Designing a minibinder against a Salmonella aminoglycoside-resistance protein

The target was an aminoglycoside-resistance protein from Salmonella enterica, possibly just one domain of it.

Target sequence: MNQRNRTGHCVTDNPNSGNQYTAKGERAERLFTPAPVAQLLKALRYPLDLWQSTADVQGDEYHIVLTLARIWYTLSTGRFTSKDAAADWLLPQLPEDYAATLRAAQREYLGLEQQDWHILLPAVVRFVDFAKAHIPTQFT

Starting binder, 83 residues: MSEAEERIREKYYRKFDALLGKAAREGMEVEEVLSILSEINAEMRRELMEKAGLSPEEAEEVTAEVAEGAIAYAFMFYDDDEQ

Predicted structure:
């Protein structure tokens, strides 16, 4: 007669059996929207353990300083931002010696000035030590 | 790793880096990069269970470590201030 009788008839008496398996989009949205706070915290603090000595910093000075500002911003605010915006947020909160180092890194990153990082390296190491001591250990 | 394998690895490393640079120039913020990586990570987890036979717990453990690395990478290397 017609082929719709299998679909139009009461083919399932168990309306609940399908709900537990209709997780369309759950995989991506679940990982994205509820990214585990502990996993994010570990990822943000991991670079702090990479930069322990002058040798770890040398050659990547302004990159490291700006990454620290970005990490500091996110752990302090719970939000994400760019390296430049993170530097802008952090600059007014730093003692002047450390602010000078961050400003130098920001200006190099923006292409506004080339710095002599060999000369600035001791200041960068002090900035790294200061940041490691003051960056939150948890989200605030 | 052989010299041929290293050459292929370096080639595709440069391509991935260039793609992220392009995404930054097109205005993609780091949060969206992380969202895309999370989608890829979830697909990898499914493939590990379906094709490599890992349990859900084993697949989750492996892919959680990859996600941690991807987040750290983005904070160190994604320059969403590019023009």
């Amino acid at each position: 007669m017609n082929q719709r009788n299998r679909t139009g008839h009461c083919v399932t008496d168990n309306p609940n059996s399908g709900n537990q398996y209709t997780a369309k989009g759950e995989r991506a949205e679940r990982l994205f929207t509820p990214a585990p706070v502990a996993q994010l915290l570990k990822a943000l603090r991991y670079p702090l353990d990479l930069w322990q000595s002058t040798a770890d910093v040398q050659g990547d000075e302004y990159h490291i300083v700006l990454t620290l500002a970005r990490i500091w911003y996110t752990l302090s605010t719970g939000r994400f931002t760019s390296k430049d915006a993170a530097a802008d947020w952090l600059l007014p909160q730093l003692p002047e010696d450390y602010a000078a180092t961050l400003r130098a890194a920001q200006r190099e990153y923006l292409g506004l000035e080339q710095q002599d990082w060999h000369i600035l390296l001791p200041a960068v190491v002090r900035f790294v030590d200061f940041a490691k001591a003051h960056i939150p250990t948890q989200f605030t | 790793m052989s010299e041929a394998e290293e050459r292929i690895r370096e080639k595709y490393y440069r391509k991935f880096d260039a793609l992220l640079g392009k995404a930054a120039r097109e205005g993609m913020e780091v949060e969206e990069v992380l969202s895309i990586l999370s989608e890829i990570n979830a697909e990898m987890r499914r493939e590990l269970m379906e094709k490599a036979g890992l349990s859900p717990e084993e697949a989750e453990e492996v892919t959680a470590e990859v996600a941690e690395g991807a987040i750290a990478y983005a904070f160190m290397f994604y320059d969403d201030d590019e023009q």

The site combined hydrophobic helix residues, including Leu40, Ala43 and Leu44, with a loop bearing Phe80, and had Lys42, Arg70 and Lys83 nearby. The binder initially met it mainly through its third helix and acidic tail. Nothing was assayed: all structures and effects on binding were computed. Each mutant was built on the running best, and every swap refers to the binder.

1. The model suggested that A24F left affinity far lower than before. Ala24, in the binder's first helix, had no stable contact, and the mutant could not be placed reliably, so contacts offered no explanation.

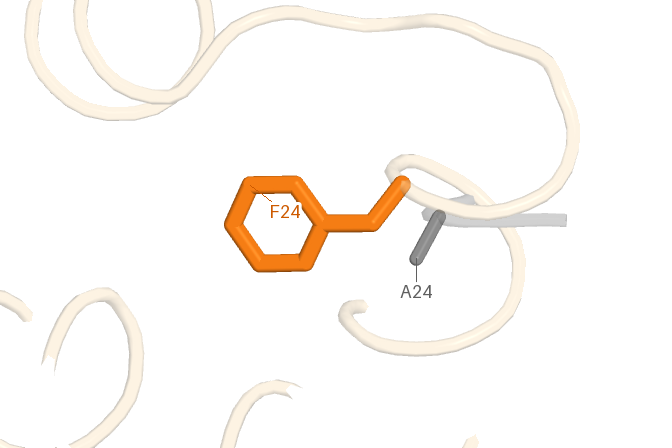
A24F overlaid on the earlier pose, old side chain gray and new orange, with no target residue (blue in these close-ups) near enough to draw. Throughout, dashed lines are the polar contacts of just the one model drawn; the text follows the consensus of the predictions, so the two can differ.

2. Carrying E39D, M76D and D79W, the binder was predicted to be severely impaired. Its Glu39 had only grazed the target, but Met76 had rested against target Pro47 and Leu50, and Asp79 had paired with target Lys83. No dependable complex emerged. Charging a hydrophobic contact or removing a salt bridge could each have hurt.

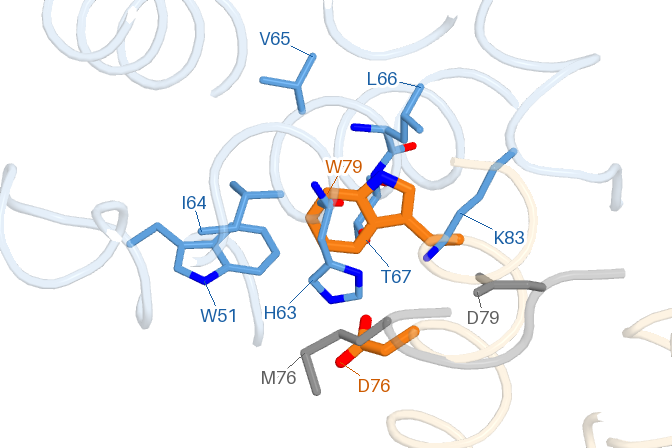
D79W and M76D overlaid on the earlier pose, near target Trp51, His63, Thr67 and Lys83.

3. The S35M, R45Q, F77Y mutant's affinity was estimated to be far below that of the running best. Of these binder positions, only Phe77 had even brushed the target, at Lys83. The binding mode became uncertain, for reasons the contacts did not reveal.

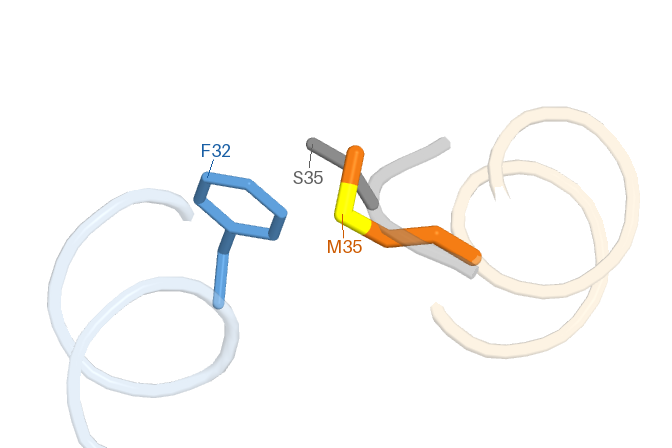
S35M overlaid on the earlier pose, beside target Phe32.

4. Judged against the running best, L37M conferred much better predicted binding. Leu37, in the binder's second helix, had no lasting contact, whereas Met37 lay against target Pro36, Gln39 and Leu40, perhaps because its unbranched, flexible chain reached further. The binder shifted, and target Phe80 traded binder Glu31 and Leu34 for Leu20, Ala23 and a backbone hydrogen bond with Met28. This mutant became the running best.

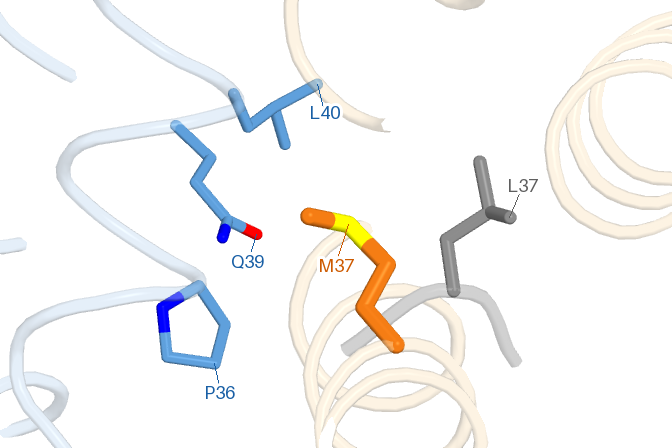
L37M with target Pro36, Gln39 and Leu40.

5. If tested, M28L with D79N and D81S would be expected to come out far behind. The binder's new Asn79 and Ser81 still engaged target Tyr109, but Leu28 lacked the backbone bond to target Phe80, and binder Val30 lost its own to target Gly78. Disturbing this loop-to-loop pairing may have been the cost, though the tail also lost negative charge.

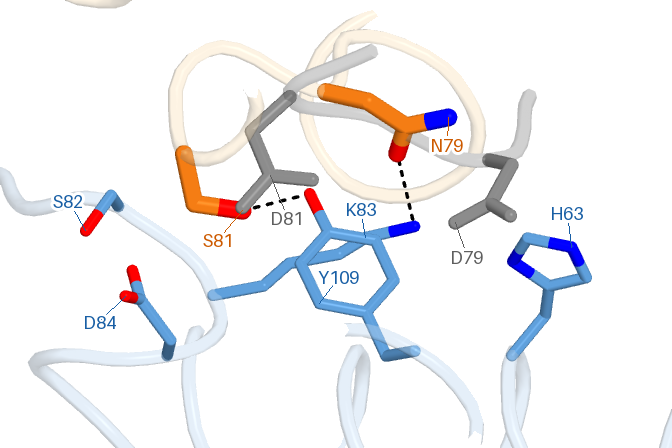
D81S and D79N near target Lys83, Asp84 and Tyr109.

6. The model suggested that A64D, M76F and Y78I together raised affinity. In the binder's third helix, Asp64 hydrogen-bonded to target Gln39, which alanine had only skimmed. Phe76 left methionine's partners, target Pro47 and Leu50, to settle against Trp51, Asp60, His63, Ile64 and Thr67, a plausible home for an aromatic ring. Binder position 78 stayed peripheral. No swap could be credited alone, and all three were carried forward.

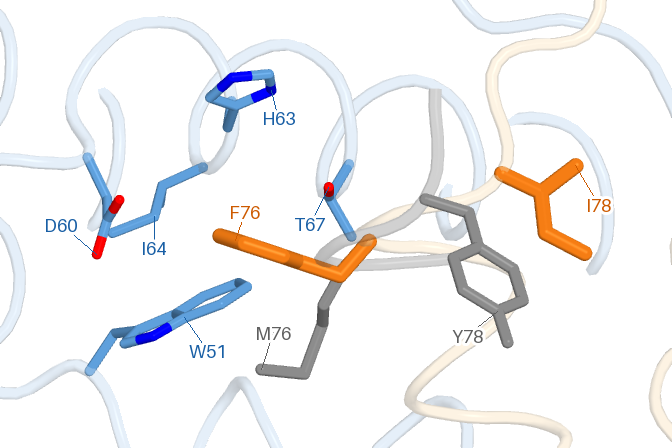
M76F and Y78I, old binder overlaid on the new pose, with target Trp51, His63, Ile64 and Thr67.

7. Carrying A23M, E29S and D80E, the binder was greatly weakened in predicted binding. Its Met23 still touched target Phe80, but Ser29 could not keep glutamate's salt bridge to target Arg79, and Glu80 lost aspartate's hydrogen bond to the target's Lys83 backbone. The backbone bonds from binder Gly27 and Met28 went too, suggesting a loosened hold on the target loop.

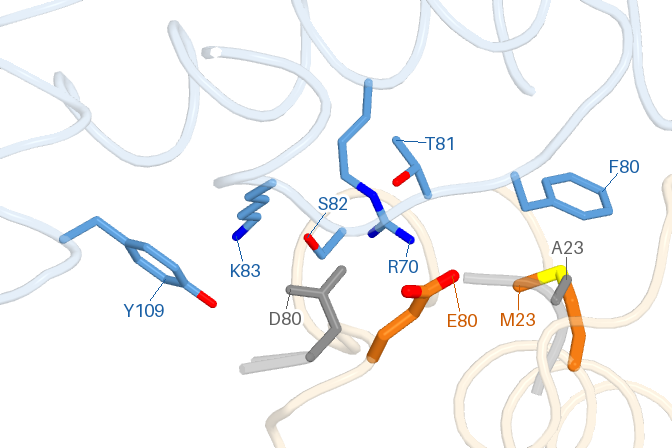
D80E and A23M near target Phe80, Thr81, Ser82 and Lys83.

8. The E29Y, A42P, R45Q mutant's affinity was estimated to be much lower than that of the running best. Binder Tyr29 leaned on target Arg27 instead of pairing with Arg79, and binder Leu20 and Ala23 left target Phe80. The other swapped positions made no stable contact, although proline may have distorted the second helix.

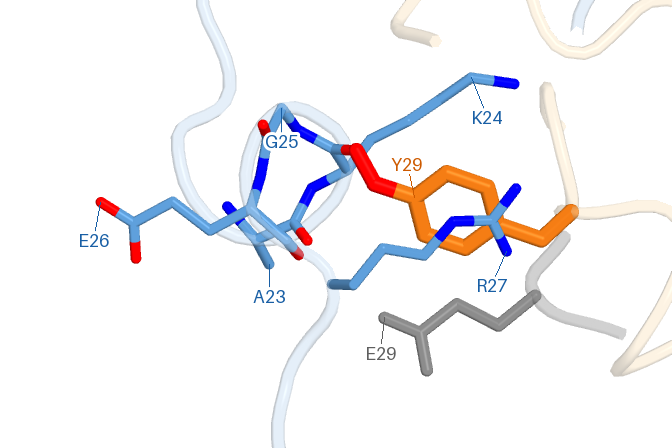
E29Y, old binder overlaid on the new pose, by target Lys24, Glu26 and Arg27.

9. Judged against the running best, D79R conferred essentially no change in predicted binding and was not kept. Binder Asp79 had hydrogen-bonded to and lain against target Tyr109, while arginine found no steady partner. Those contacts were apparently dispensable.

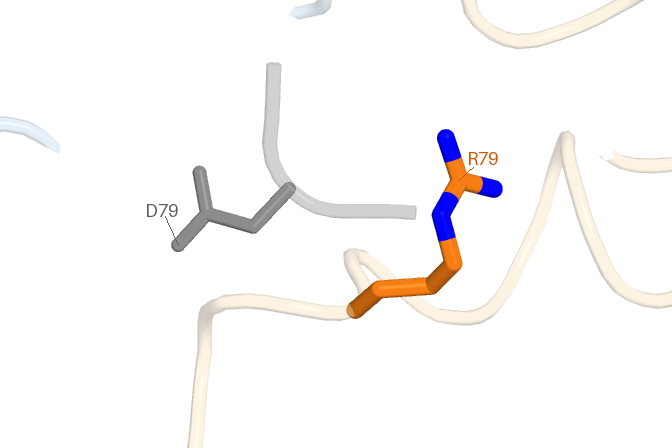
D79R, old binder overlaid on the new pose, with no target residue near enough to draw.

10. If tested on this background, A24F would be expected to fall far behind. Binder Ala24 now sat at the fringe of target Arg70, Phe80, Thr81 and Ser82, but the mutant gave no trustworthy complex to show what the ring did.

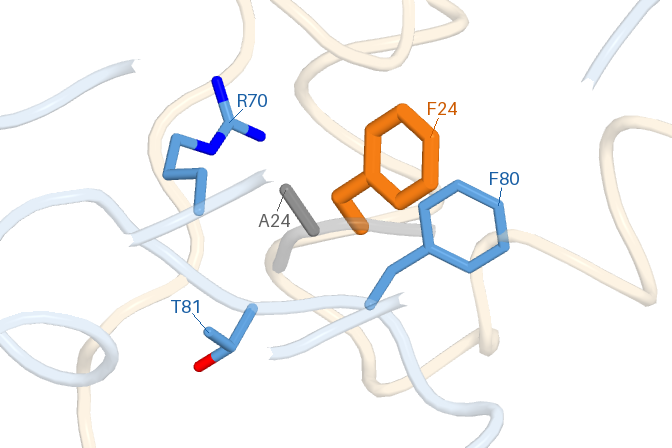
A24F overlaid on the earlier pose, with target Arg70, Phe80 and Thr81.

11. The model suggested that A24V, V30L and D80A left affinity much lower. Binder Val30 had nestled among target Leu40, Gly78, Phe80 and Phe139. Leucine kept only Phe80 and lost the backbone bond to Gly78, perhaps being too long. The binder docked differently, its Val24 made no stable contact, and its Ala80 gave up target Ser82 and Lys83.

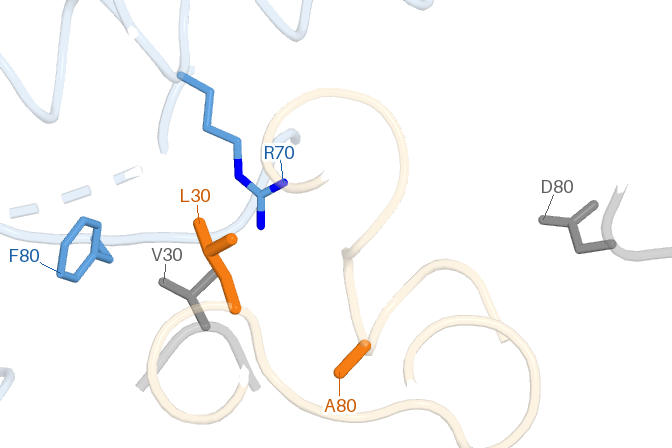
V30L and D80A, old binder overlaid on the new pose, with target Arg70 and Phe80.

12. Carrying A72Y, the binder was about unchanged in predicted binding, and the swap was dropped. Its Ala72 had just reached target Ala43, whereas tyrosine lay on Pro47. This part of the third helix seemed to tolerate bulk without rewarding it.

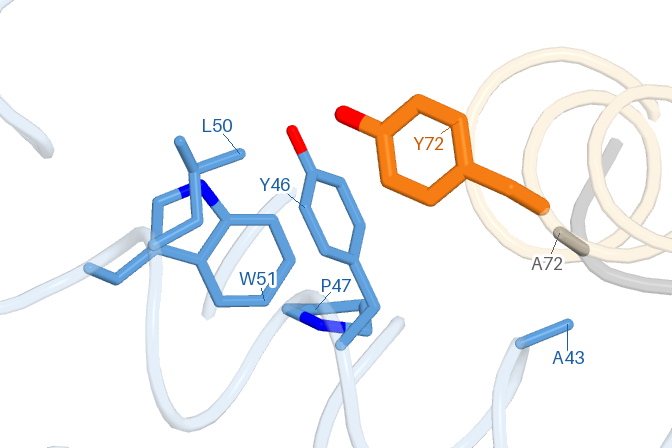
A72Y near target Ala43, Tyr46 and Pro47.

13. The E60P, F75Y, D79S mutant's affinity was estimated to be far below that of the running best, and its placement was unreliable. Binder Phe75 had been surrounded by target Leu44, Arg70, Ile71, Thr74 and Phe80, where an added hydroxyl might be hard to bury. Proline in the third helix, at the non-contacting position 60, was another suspect. Losing binder Asp79 seemed less likely to matter, given D79R.

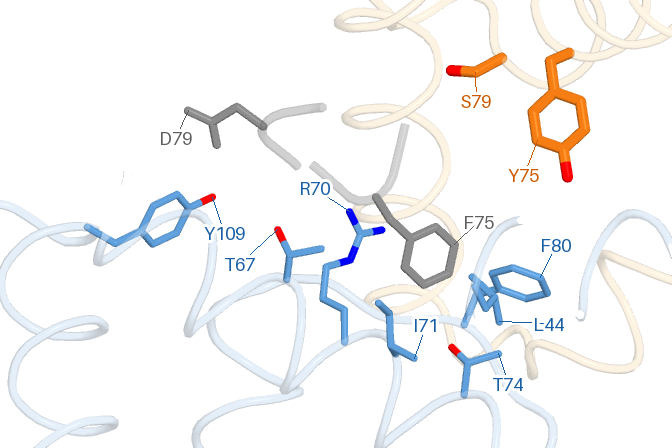
F75Y and D79S overlaid on the earlier pose, with target Leu44, Ile71, Phe80 and Tyr109.

14. Judged against the running best, A23L, A24V and E60L conferred greatly diminished predicted binding. Binder Leu23 only grazed target Phe80, where alanine had fitted closely, and binder Leu20 lost that ring too. Val24 stayed marginal and Leu60 found no stable partner. As with A23M, a larger residue may have upset the first helix's fit.

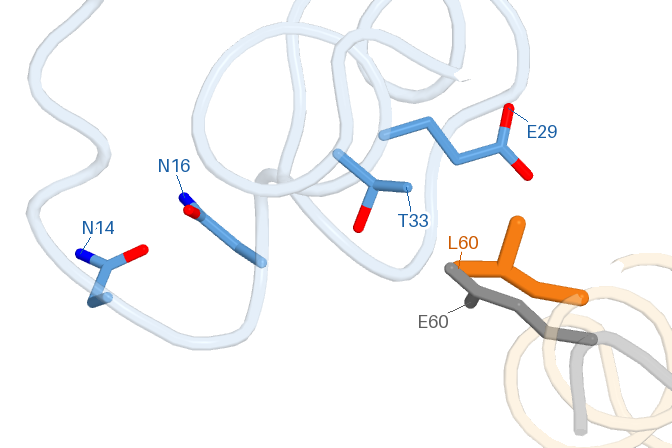
E60L near target Asn14, Asn16, Glu29 and Thr33.

15. If tested, M28V with V30K and I71D would be expected to trail the running best. The binder's Val28 and Lys30 preserved their backbone bonds, but Lys30 lost target Leu40 and Phe80. Binder Asp71 gave up isoleucine's close fit against target Leu40 and Ala43. Charges probably suited this greasy surface poorly.

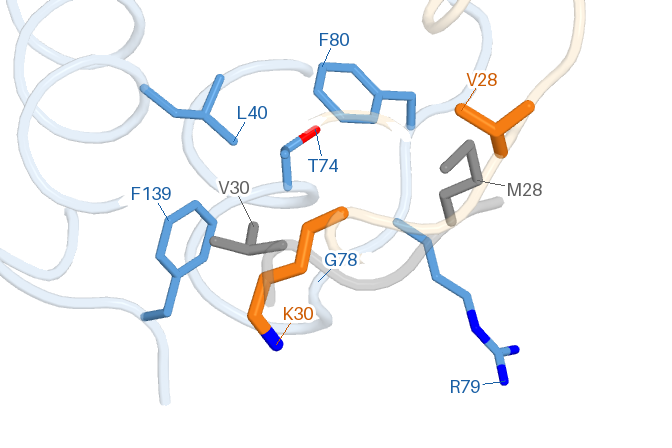
V30K and M28V with target Leu40, Gly78, Phe80 and Phe139.

16. The model suggested that Y13F, A24F and K51E together left affinity higher. Binder Phe24 pressed against target Arg70, Phe80 and Thr81, which alanine had merely approached, and binder Asp79 regained its salt bridge to target Lys83. Binder positions 13 and 51 had no stable contact before or after. Since A24F alone had fared badly on this same background, one or both companions apparently mattered, though contacts did not explain how. All three were kept.

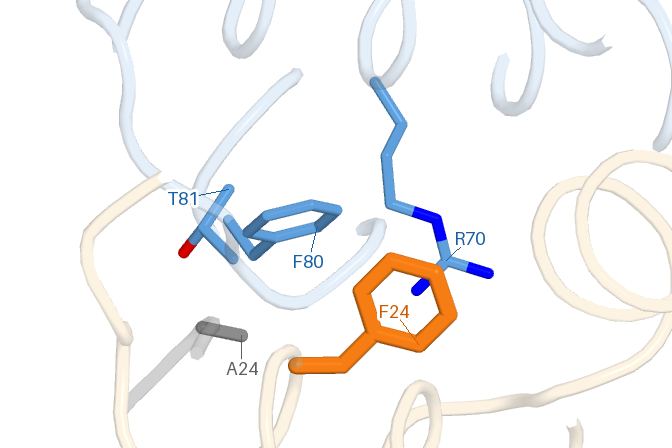
A24F with target Arg70, Phe80 and Thr81.

17. Carrying F76V, the binder was predicted to be badly impaired, with no convincing placement. Its Phe76 had spanned target Trp51, Asp60, His63, Ile64 and Thr67. Valine was probably too short to fill that space, and its branching is less favorable in a helix.

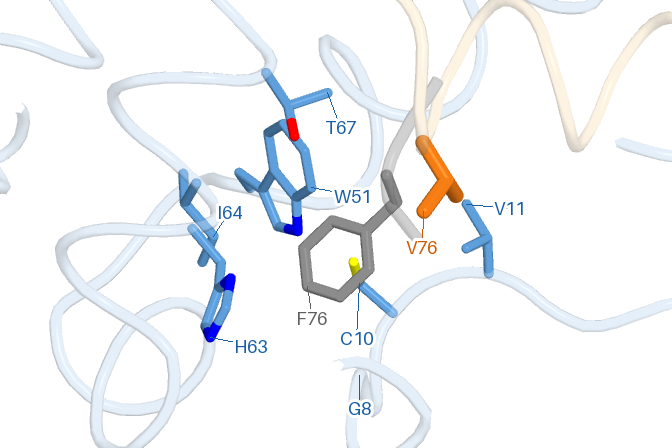
F76V overlaid on the earlier pose, with target Trp51, His63, Ile64 and Thr67.

The best design overall was mutant 16, carrying Y13F, A24F, L37M, K51E, A64D, M76F and Y78I. It was predicted to bind far better than the start, with a confidently modelled interface.

Final sequence: MSEAEERIREKYFRKFDALLGKAFREGMEVEEVLSIMSEINAEMRRELMEEAGLSPEEAEEVTDEVAEGAIAYAFFFIDDDEQ

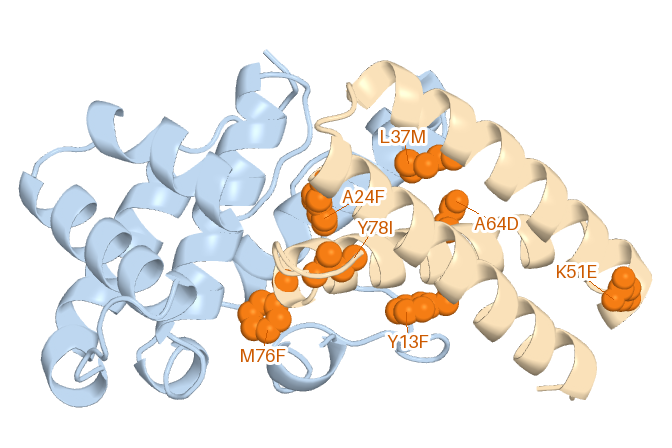
The final complex, target pale blue and binder pale orange, with side chains that differ from the start as orange spheres.

For this target, the predictions favored hydrophobic packing edged by polar contacts. The clearest single-swap evidence supported binder Met37 against target Pro36 and Gln39, and a large hydrophobic residue at binder position 76, with phenylalanine fitting beside target Trp51 and His63. Target Phe80 was enclosed by binder Leu20, a small Ala23, Val30, Val33 and Phe75, joined by Phe24, which paid off only alongside Y13F and K51E. Binder Ile71 covered target Leu40 and Ala43.

Binder residues 27 to 30 paired with the target loop through backbone bonds, while binder Glu29, Asp64 and Glu68 met target Arg79, Arg30 and Lys42, respectively, and binder Asp80 bonded to the target backbone at Lys83 and Asp84. Binder positions 72 and 79 each tolerated a very different side chain. The predictions argued against shrinking position 76 and, less firmly because the swaps came in groups, against enlarging position 23 or 30, replacing Glu29 or Asp80, adding polarity to the hydrophobic contacts, or putting proline in the helices.